A protein surface that mixes charged side chains with nonpolar ones poses a double problem: a partner has to cover the oily parts closely while compensating the polar groups for the water they lose. The surface here belongs to a bacterial protein containing an AraC-type arabinose-binding/dimerisation domain, and the binder is a nanobody. All structures and binding effects described are computed, and only experiment could confirm them.

The target sequence is: MKKFDLKQIETFGYAERQKNVFYEKPEFKIRIISLEAGEIIPECQMGSYVIFFCLEGKVAVNVNGQNTELGEQQLLVSEPGVYSMKTVEKSRLLGIQVKPIGARVLNEA

The starting nanobody is: QVQLAETGGGLVQPGGARTLSCAASESVSSMSSMGWYRQAPGKPRELVAEIFRSGTLTYGDSLKGRFTISRDNAANTVNLQMNNLAPEDTALYYCNAEKLEGVWDVDYWGQGTQVTVSS

Predicted starting complex, target first:
Amino acid sequence: MKKFDLKQIETFGYAERQKNVFYEKPEFKIRIISLEAGEIIPECQMGSYVIFFCLEGKVAVNVNGQNTELGEQQLLVSEPGVYSMKTVEKSRLLGIQVKPIGARVLNEA
Amino acid sequence: QVQLAETGGGLVQPGGARTLSCAASESVSSMSSMGWYRQAPGKPRELVAEIFRSGTLTYGDSLKGRFTISRDNAANTVNLQMNNLAPEDTALYYCNAEKLEGVWDVDYWGQGTQVTVSS
């Protein structure tokens, strides 16, 4: 069992963003996502479920052409697909990726 | 786009050994992780071994220390040494790499190499 206090987790800038992964296993990983106001994260194809929790700020998220806005204390659970996002203001999010291994194989579709 | 190519598969007698190799089109040291998975017909894909960028290693529960993963930066490969092979190890073995793209890690897979252990 491991407990984390999100307020105490060190956040690294974009150039060192790999350091923002603070817990990882073959099945899933957990990261802090720290973005400046008006920052655009271009599309990427995600083959896993993704969980976003907005800790601070506000982010516009697009998944498979559907837009939604995620503000503080709001959580989004999303299916595999094409993801992009844009911050409305300086934002800090908790991101969880769940890798599709074990009892089910995700296809190459 | 990361391209992965597995080699080293084939037919093996019980008790035998094999080394699988995965060549990557980009530096293996720059990936967030690389690893090996396997899938037997009618069964789910399962973890065999994974090496994280940190050097941390993880092995699937059913392997009982028979398999060893290593990263060879000079050859730009990730290798799986398999010892004391048994018929239950018969499967298609896939190389996997995770590459950080934007703020997410994206999975890339090879086409797989067949390892068949005769009964």

Residues are numbered sequentially along each chain, not by an antibody scheme. Each variant is made from the working design, the best so far, and compared with it.

The first variant changes E to D at position 98 in the binder's CDR3 loop, where the glutamate forms salt bridges with target K29 and K99. Predicted affinity rises, and this becomes the working design. The aspartate keeps both bridges, while binder Y37 and D107 lose their bonds to target K99. The contacts do not explain the gain, though a shorter side chain may hold the same charge with less loss of mobility.

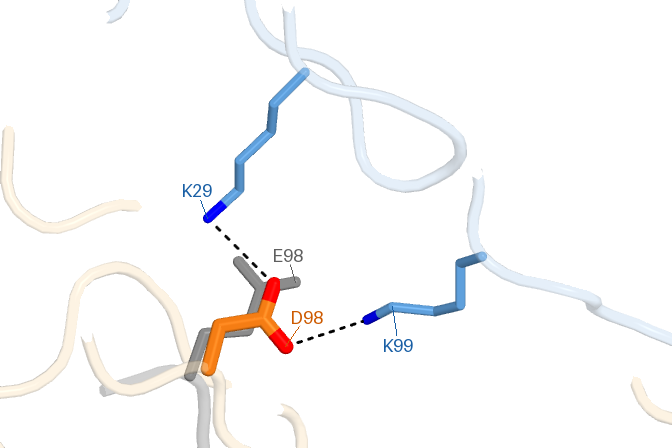
E to D at position 98 beside target K29 and K99, with the old side chain gray, the new one orange and target residues blue. Only one of the repeated predictions is pictured each time, with dashes for its possible hydrogen bonds; a bond that most other predictions lack is treated as absent in the text.

The next variant combines R to L at position 53, V to L at 103, W to Y at 104 and D to E at 105. R53, in CDR2, hydrogen-bonds to target Q18. V103 touches target I33 and I41, W104 lies among target I33, M46, V50 and F52, and D105 pairs with target K29 and R31. By the model, this variant is far less likely to bind. It has no reliable placement on the target, so no single mutation can be blamed.

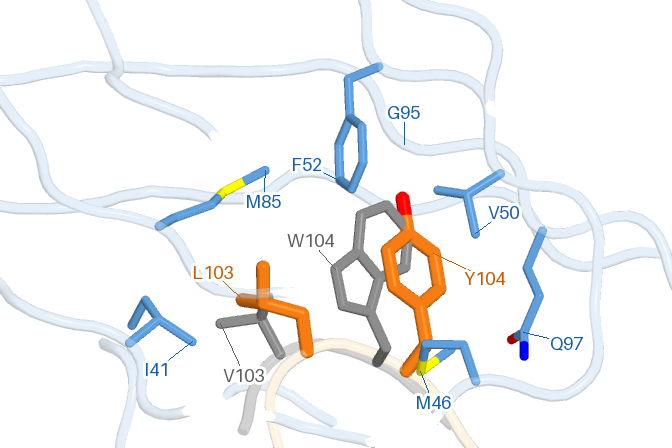
W to Y at position 104 and V to L at 103, with target I41, M46, V50, F52 and M85.

L to I at position 100 alters a CDR3 residue resting against target R17 and Q18. Predicted affinity falls. Isoleucine touches the same residues, so any explanation is tentative: branching next to the backbone may suit the loop less well.

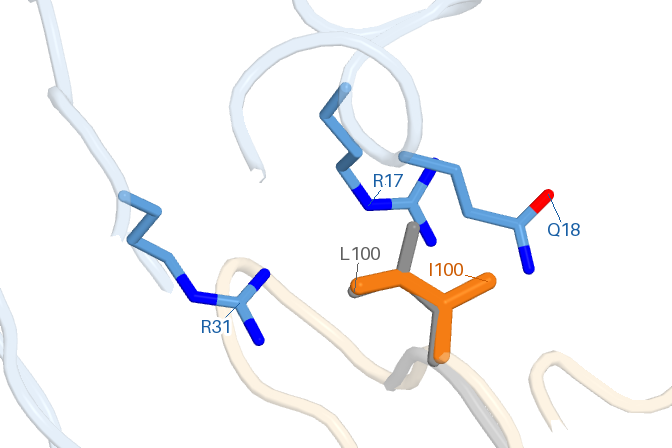
L to I at position 100, with target R17, Q18 and R31.

Another variant makes R to Y at position 53, S to R at 54, V to Y at 103 and D to E at 107. R53 bonds to target Q18 and V103 touches target I33 and I41, whereas S54 and D107 have little steady contact. The model finds this variant more likely to bind, and all four mutations are carried forward. Y53 lies against Q18, R54 hydrogen-bonds to the backbone of target K19 and V21, and E107 reaches target K99 and R104 with salt bridges. Y103 retains valine's contacts, extends to target Y14, R17 and L35, and hydrogen-bonds to target E39. The broader interface probably helps, but this comparison cannot divide the credit.

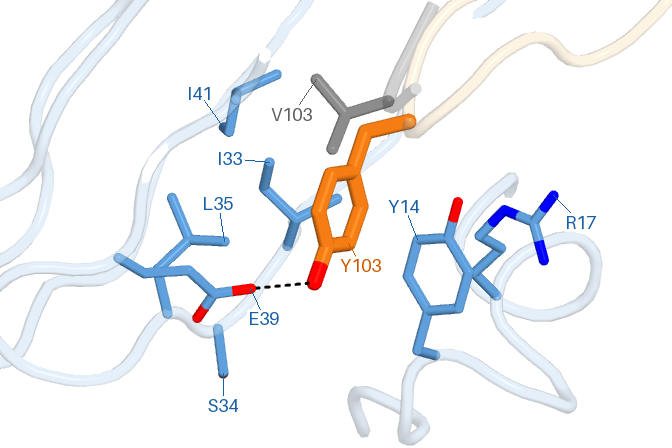
V to Y at position 103, with target Y14, R17, I33, L35, E39 and I41.

Within CDR3, L to T at position 100 is now joined by G to F at 102, Y to R at 103 and D to Q at 105. L100 and the G102 backbone both meet target R17, Y103 covers the patch around target I33, and D105 bridges target K29 and R31. Predicted affinity falls steeply, and the model settles on no credible complex. Removing an acid and adding a base near positive target residues could both contribute.

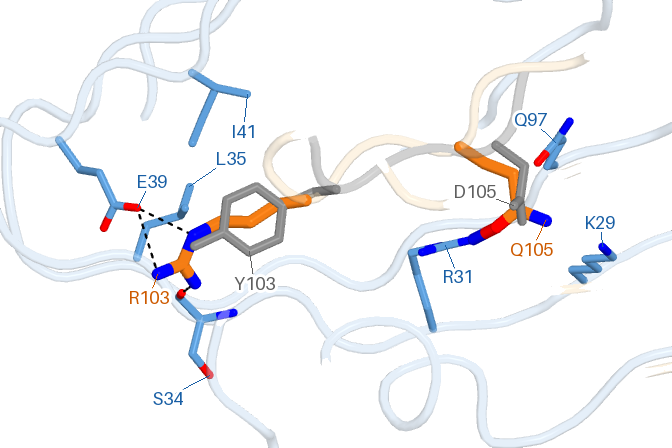
Y to R at position 103 and D to Q at 105, with target K29, R31, L35, E39, I41 and Q97.

The following variant carries R to S at position 54, T to V at 58, Y to V at 103 and E to D at 107. R54 bonds to the target backbone, T58 touches target P26, Y103 spans its patch and E107 pairs with target K99 and R104. The result is less likely to bind, by the model. V58 still meets P26, but S54 and D107 only graze the target, and V103 gives up Y14, R17, L35 and E39. Shortened reach at several places is the likely cost.

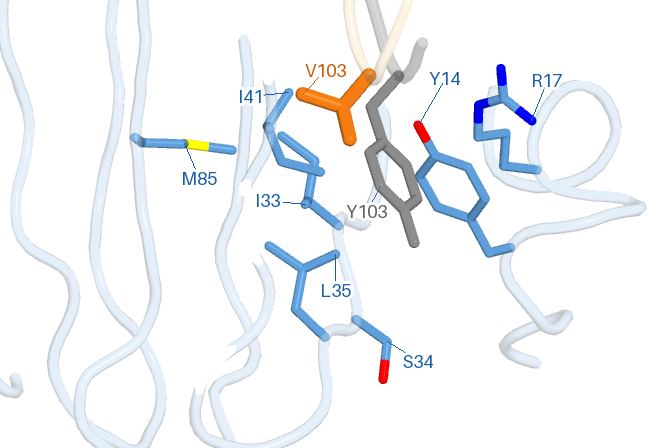
Y to V at position 103, with target Y14, R17, I33, L35 and I41.

K to T at position 99 replaces a binder CDR3 lysine that has no steady target contact. Predicted affinity rises, and the mutation enters the working design. Threonine makes no steady contact either, and binder Y103 loses its hydrogen bond to target E39. The cause is presumably indirect, perhaps less positive charge near a basic surface or a better-supported loop.

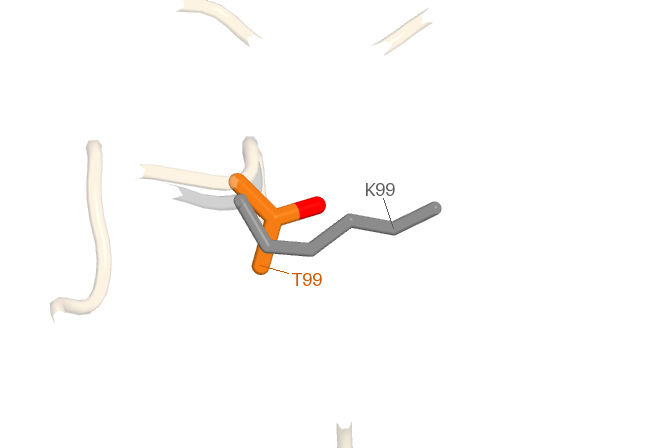
K to T at binder position 99, with no target residue close enough to be drawn.

Y to V at position 103 is then made alone, removing the ring that touches target Y14, R17, I33, L35 and I41. There is a large fall in predicted affinity. Valine keeps the backbone hydrogen bond to target R31 and touches I33, I41 and M85, but misses Y14, R17 and L35. Neighbouring binder W104 also loses target R31, M85 and L93 while gaining V50. The ring appears both to cover its own patch and to help seat the tryptophan.

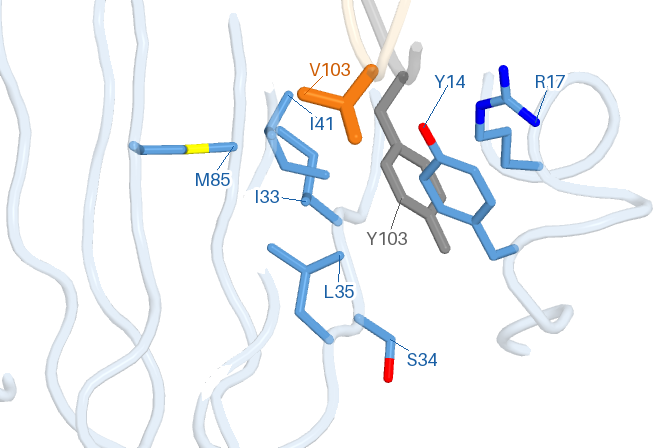
Y to V at position 103, with target Y14, R17, I33, L35, I41 and M85.

D to Y at position 98 exchanges the acid that bridges target K29 and K99 for an aromatic ring. The model rates binding as much less likely. Tyrosine lies along K99 and hydrogen-bonds to it, but both salt bridges vanish, and binder S33 and F52 lose K29. A neutral side chain seems a poor substitute for a negative charge between lysines.

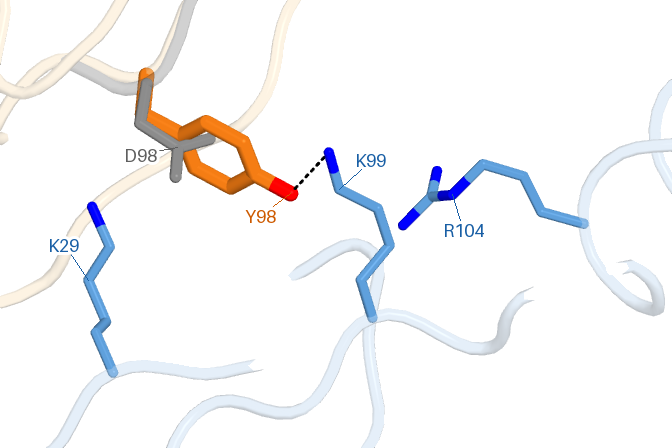
D to Y at position 98, with target K29, K99 and R104.

T to A at position 58 trims a CDR2 residue that touches target P26. Predicted affinity is essentially unchanged, and the working design keeps threonine. Alanine still reaches the proline, suggesting that the hydroxyl and extra methyl add little.

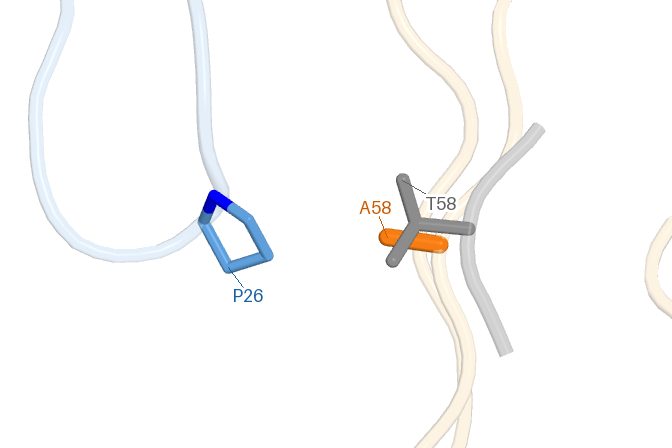
T to A at position 58, with target P26.

F to Y at position 52 adds a hydroxyl to the CDR2 ring lying across target E24, K25, P26 and K29. By the model, binding is about as likely as before, and phenylalanine stays. Tyrosine loses P26 but holds the others, which is apparently enough.

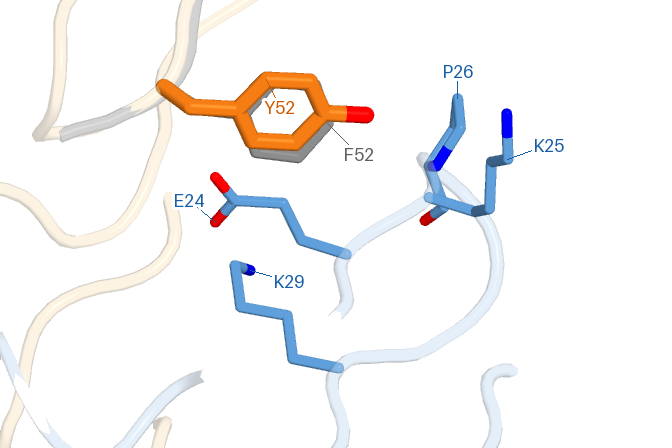
F to Y at position 52, with target E24, K25, P26 and K29.

A further variant combines S to R at position 33, Y to R at 53, Y to V at 103 and E to D at 107. S33, in CDR1, hydrogen-bonds to target K29, Y53 touches target Q18, Y103 covers its patch and E107 pairs with target K99. Predicted affinity drops sharply, with no dependable binding arrangement. The valine is already costly alone, and an arginine facing K29 may add repulsion.

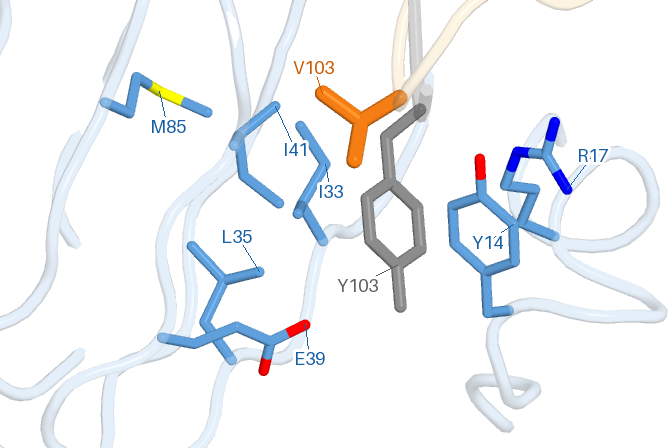
Y to V at position 103, with target Y14, R17, I33, L35, E39 and I41.

S to R at position 32 comes together with E to V at 50, D to S at 98 and D to E at 105. S32 hydrogen-bonds to target Q18, E50 touches target P26, and the aspartates pair with target K29, R31 and K99. This variant is much less likely to bind, by the model, which cannot place it with any certainty. Losing two acids and gaining an arginine plausibly spoils the charge match, although the individual effects are unresolved.

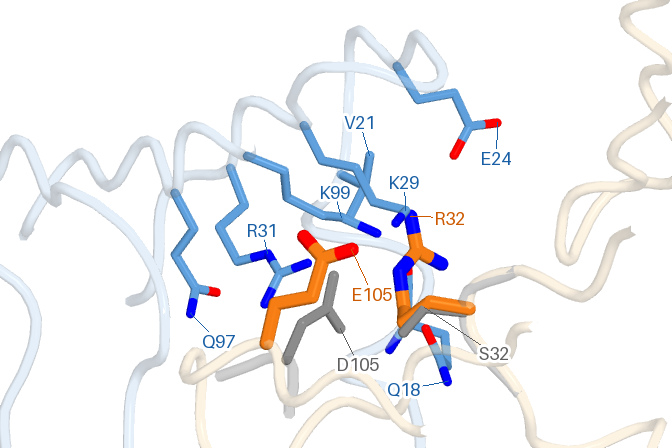
D to E at position 105 and S to R at 32, laid onto the working design's pose, with target Q18, K29, R31 and Q97.

Another CDR3 combination is D to E at position 98, G to P at 102, Y to V at 103 and E to D at 107. D98 bridges target K29 and K99, the G102 backbone bonds to target R17, Y103 covers its patch and E107 pairs with target K99. Predicted affinity falls a long way. The binder shifts on the target: E98 keeps only K99, D107 loses its bridge, and the backbone bonds to target R17 and R31 disappear. Proline's rigid ring may distort the loop, compounding the loss of tyrosine.

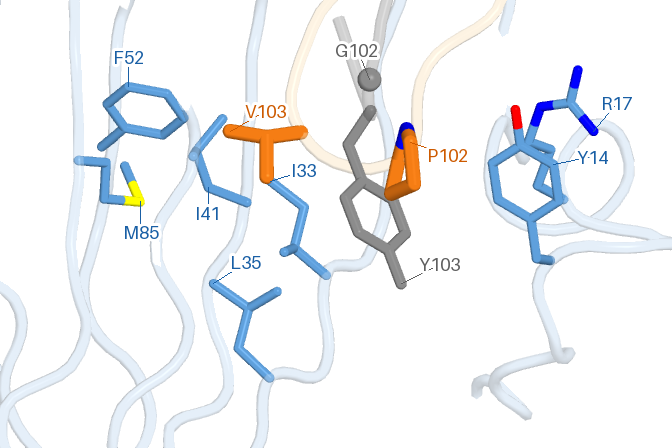
Y to V at position 103 and G to P at 102, with target Y14, R17, I33, L35, I41 and F52.

Y to I at position 103 puts a branched aliphatic group in place of the ring spanning target Y14, R17, I33, L35 and I41. The model makes binding far less likely. Like valine, isoleucine touches I33, I41 and M85 but misses Y14, R17 and L35, and binder W104 again loses target M85 and L93. Hydrophobicity without the ring's length and flat face appears insufficient.

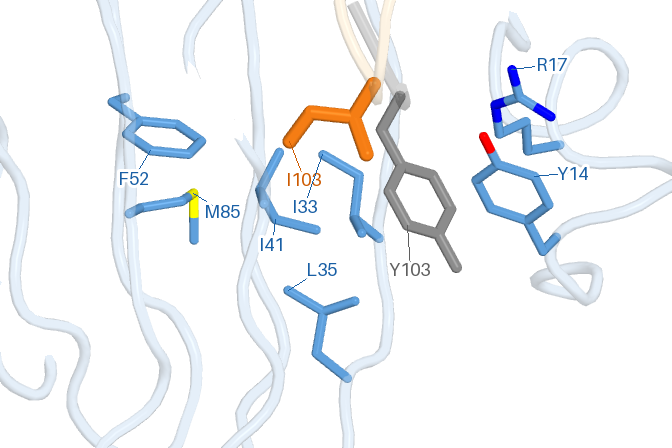
Y to I at position 103, with target Y14, R17, I33, L35, I41 and M85.

G to I at position 102 adds a side chain where only the backbone bonds to target R17. Predicted affinity falls heavily. The bond survives and isoleucine gains target Y14, I41 and P42, so the contacts do not account for the loss. The loop may need a backbone shape that glycine adopts most easily.

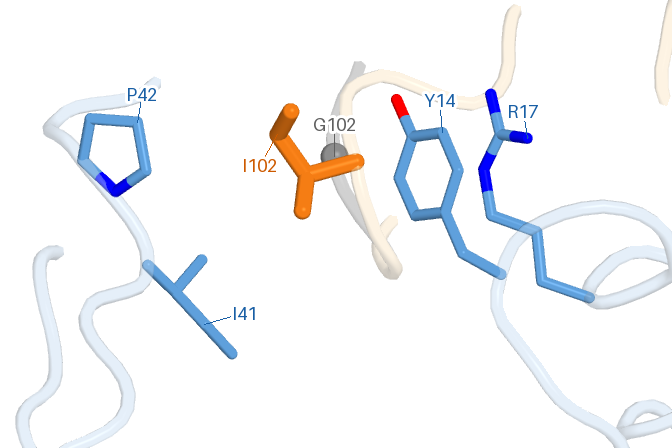
G to I at position 102, with target Y14, R17, I41 and P42.

F to H at position 52 substitutes a smaller, polar ring for the one covering target E24, K25, P26 and K29. Binding becomes much less likely, by the model. Histidine offers only a hydrogen bond to E24, and binder S33 and R54 lose their bonds to target K29 and K19. That new bond probably cannot replace the broad ring contact that phenylalanine and tyrosine share.

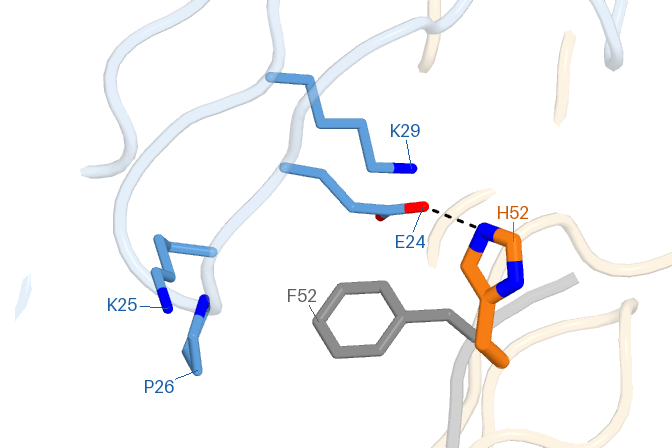
F to H at position 52, with target E24, K25, P26 and K29.

The best design overall is the working design reached with K to T at position 99. It differs from the start by Y53, R54, D98, T99, Y103 and E107. Its predicted affinity is far higher, and the model is confident of its interface.

Its sequence is: QVQLAETGGGLVQPGGARTLSCAASESVSSMSSMGWYRQAPGKPRELVAEIFYRGTLTYGDSLKGRFTISRDNAANTVNLQMNNLAPEDTALYYCNADTLEGYWDVEYWGQGTQVTVSS

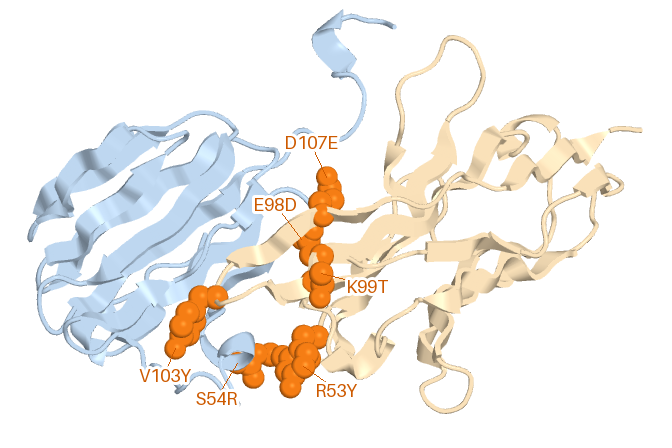
The final complex, with the target pale blue, the binder pale orange and the side chains that differ from the start as orange spheres.

The predictions favor a binder whose CDR3 presents aromatic rings flanked by acids. Position 103 calls for tyrosine, reaching from target I33 and I41 to Y14, R17 and L35, with glycine before it and leucine preferred to isoleucine at 100. Binder W104 lies among target M46, F52, M85 and L93, and binder D105 pairs with target K29 and R31. Both look central, though neither is changed alone. Aspartate is favored at 98, facing target K29 and K99, and threonine over lysine at 99.

In CDR2, the model accepts phenylalanine or tyrosine at 52 and tolerates alanine at 58. Y53, R54 and E107 extend the interface but are supported only as part of a group. The changes that the predictions discourage are branched aliphatic residues at 103, bulk at 102, histidine at 52, loss of the charge at 98 and, less certainly, new positive charge facing the target's lysines and arginines.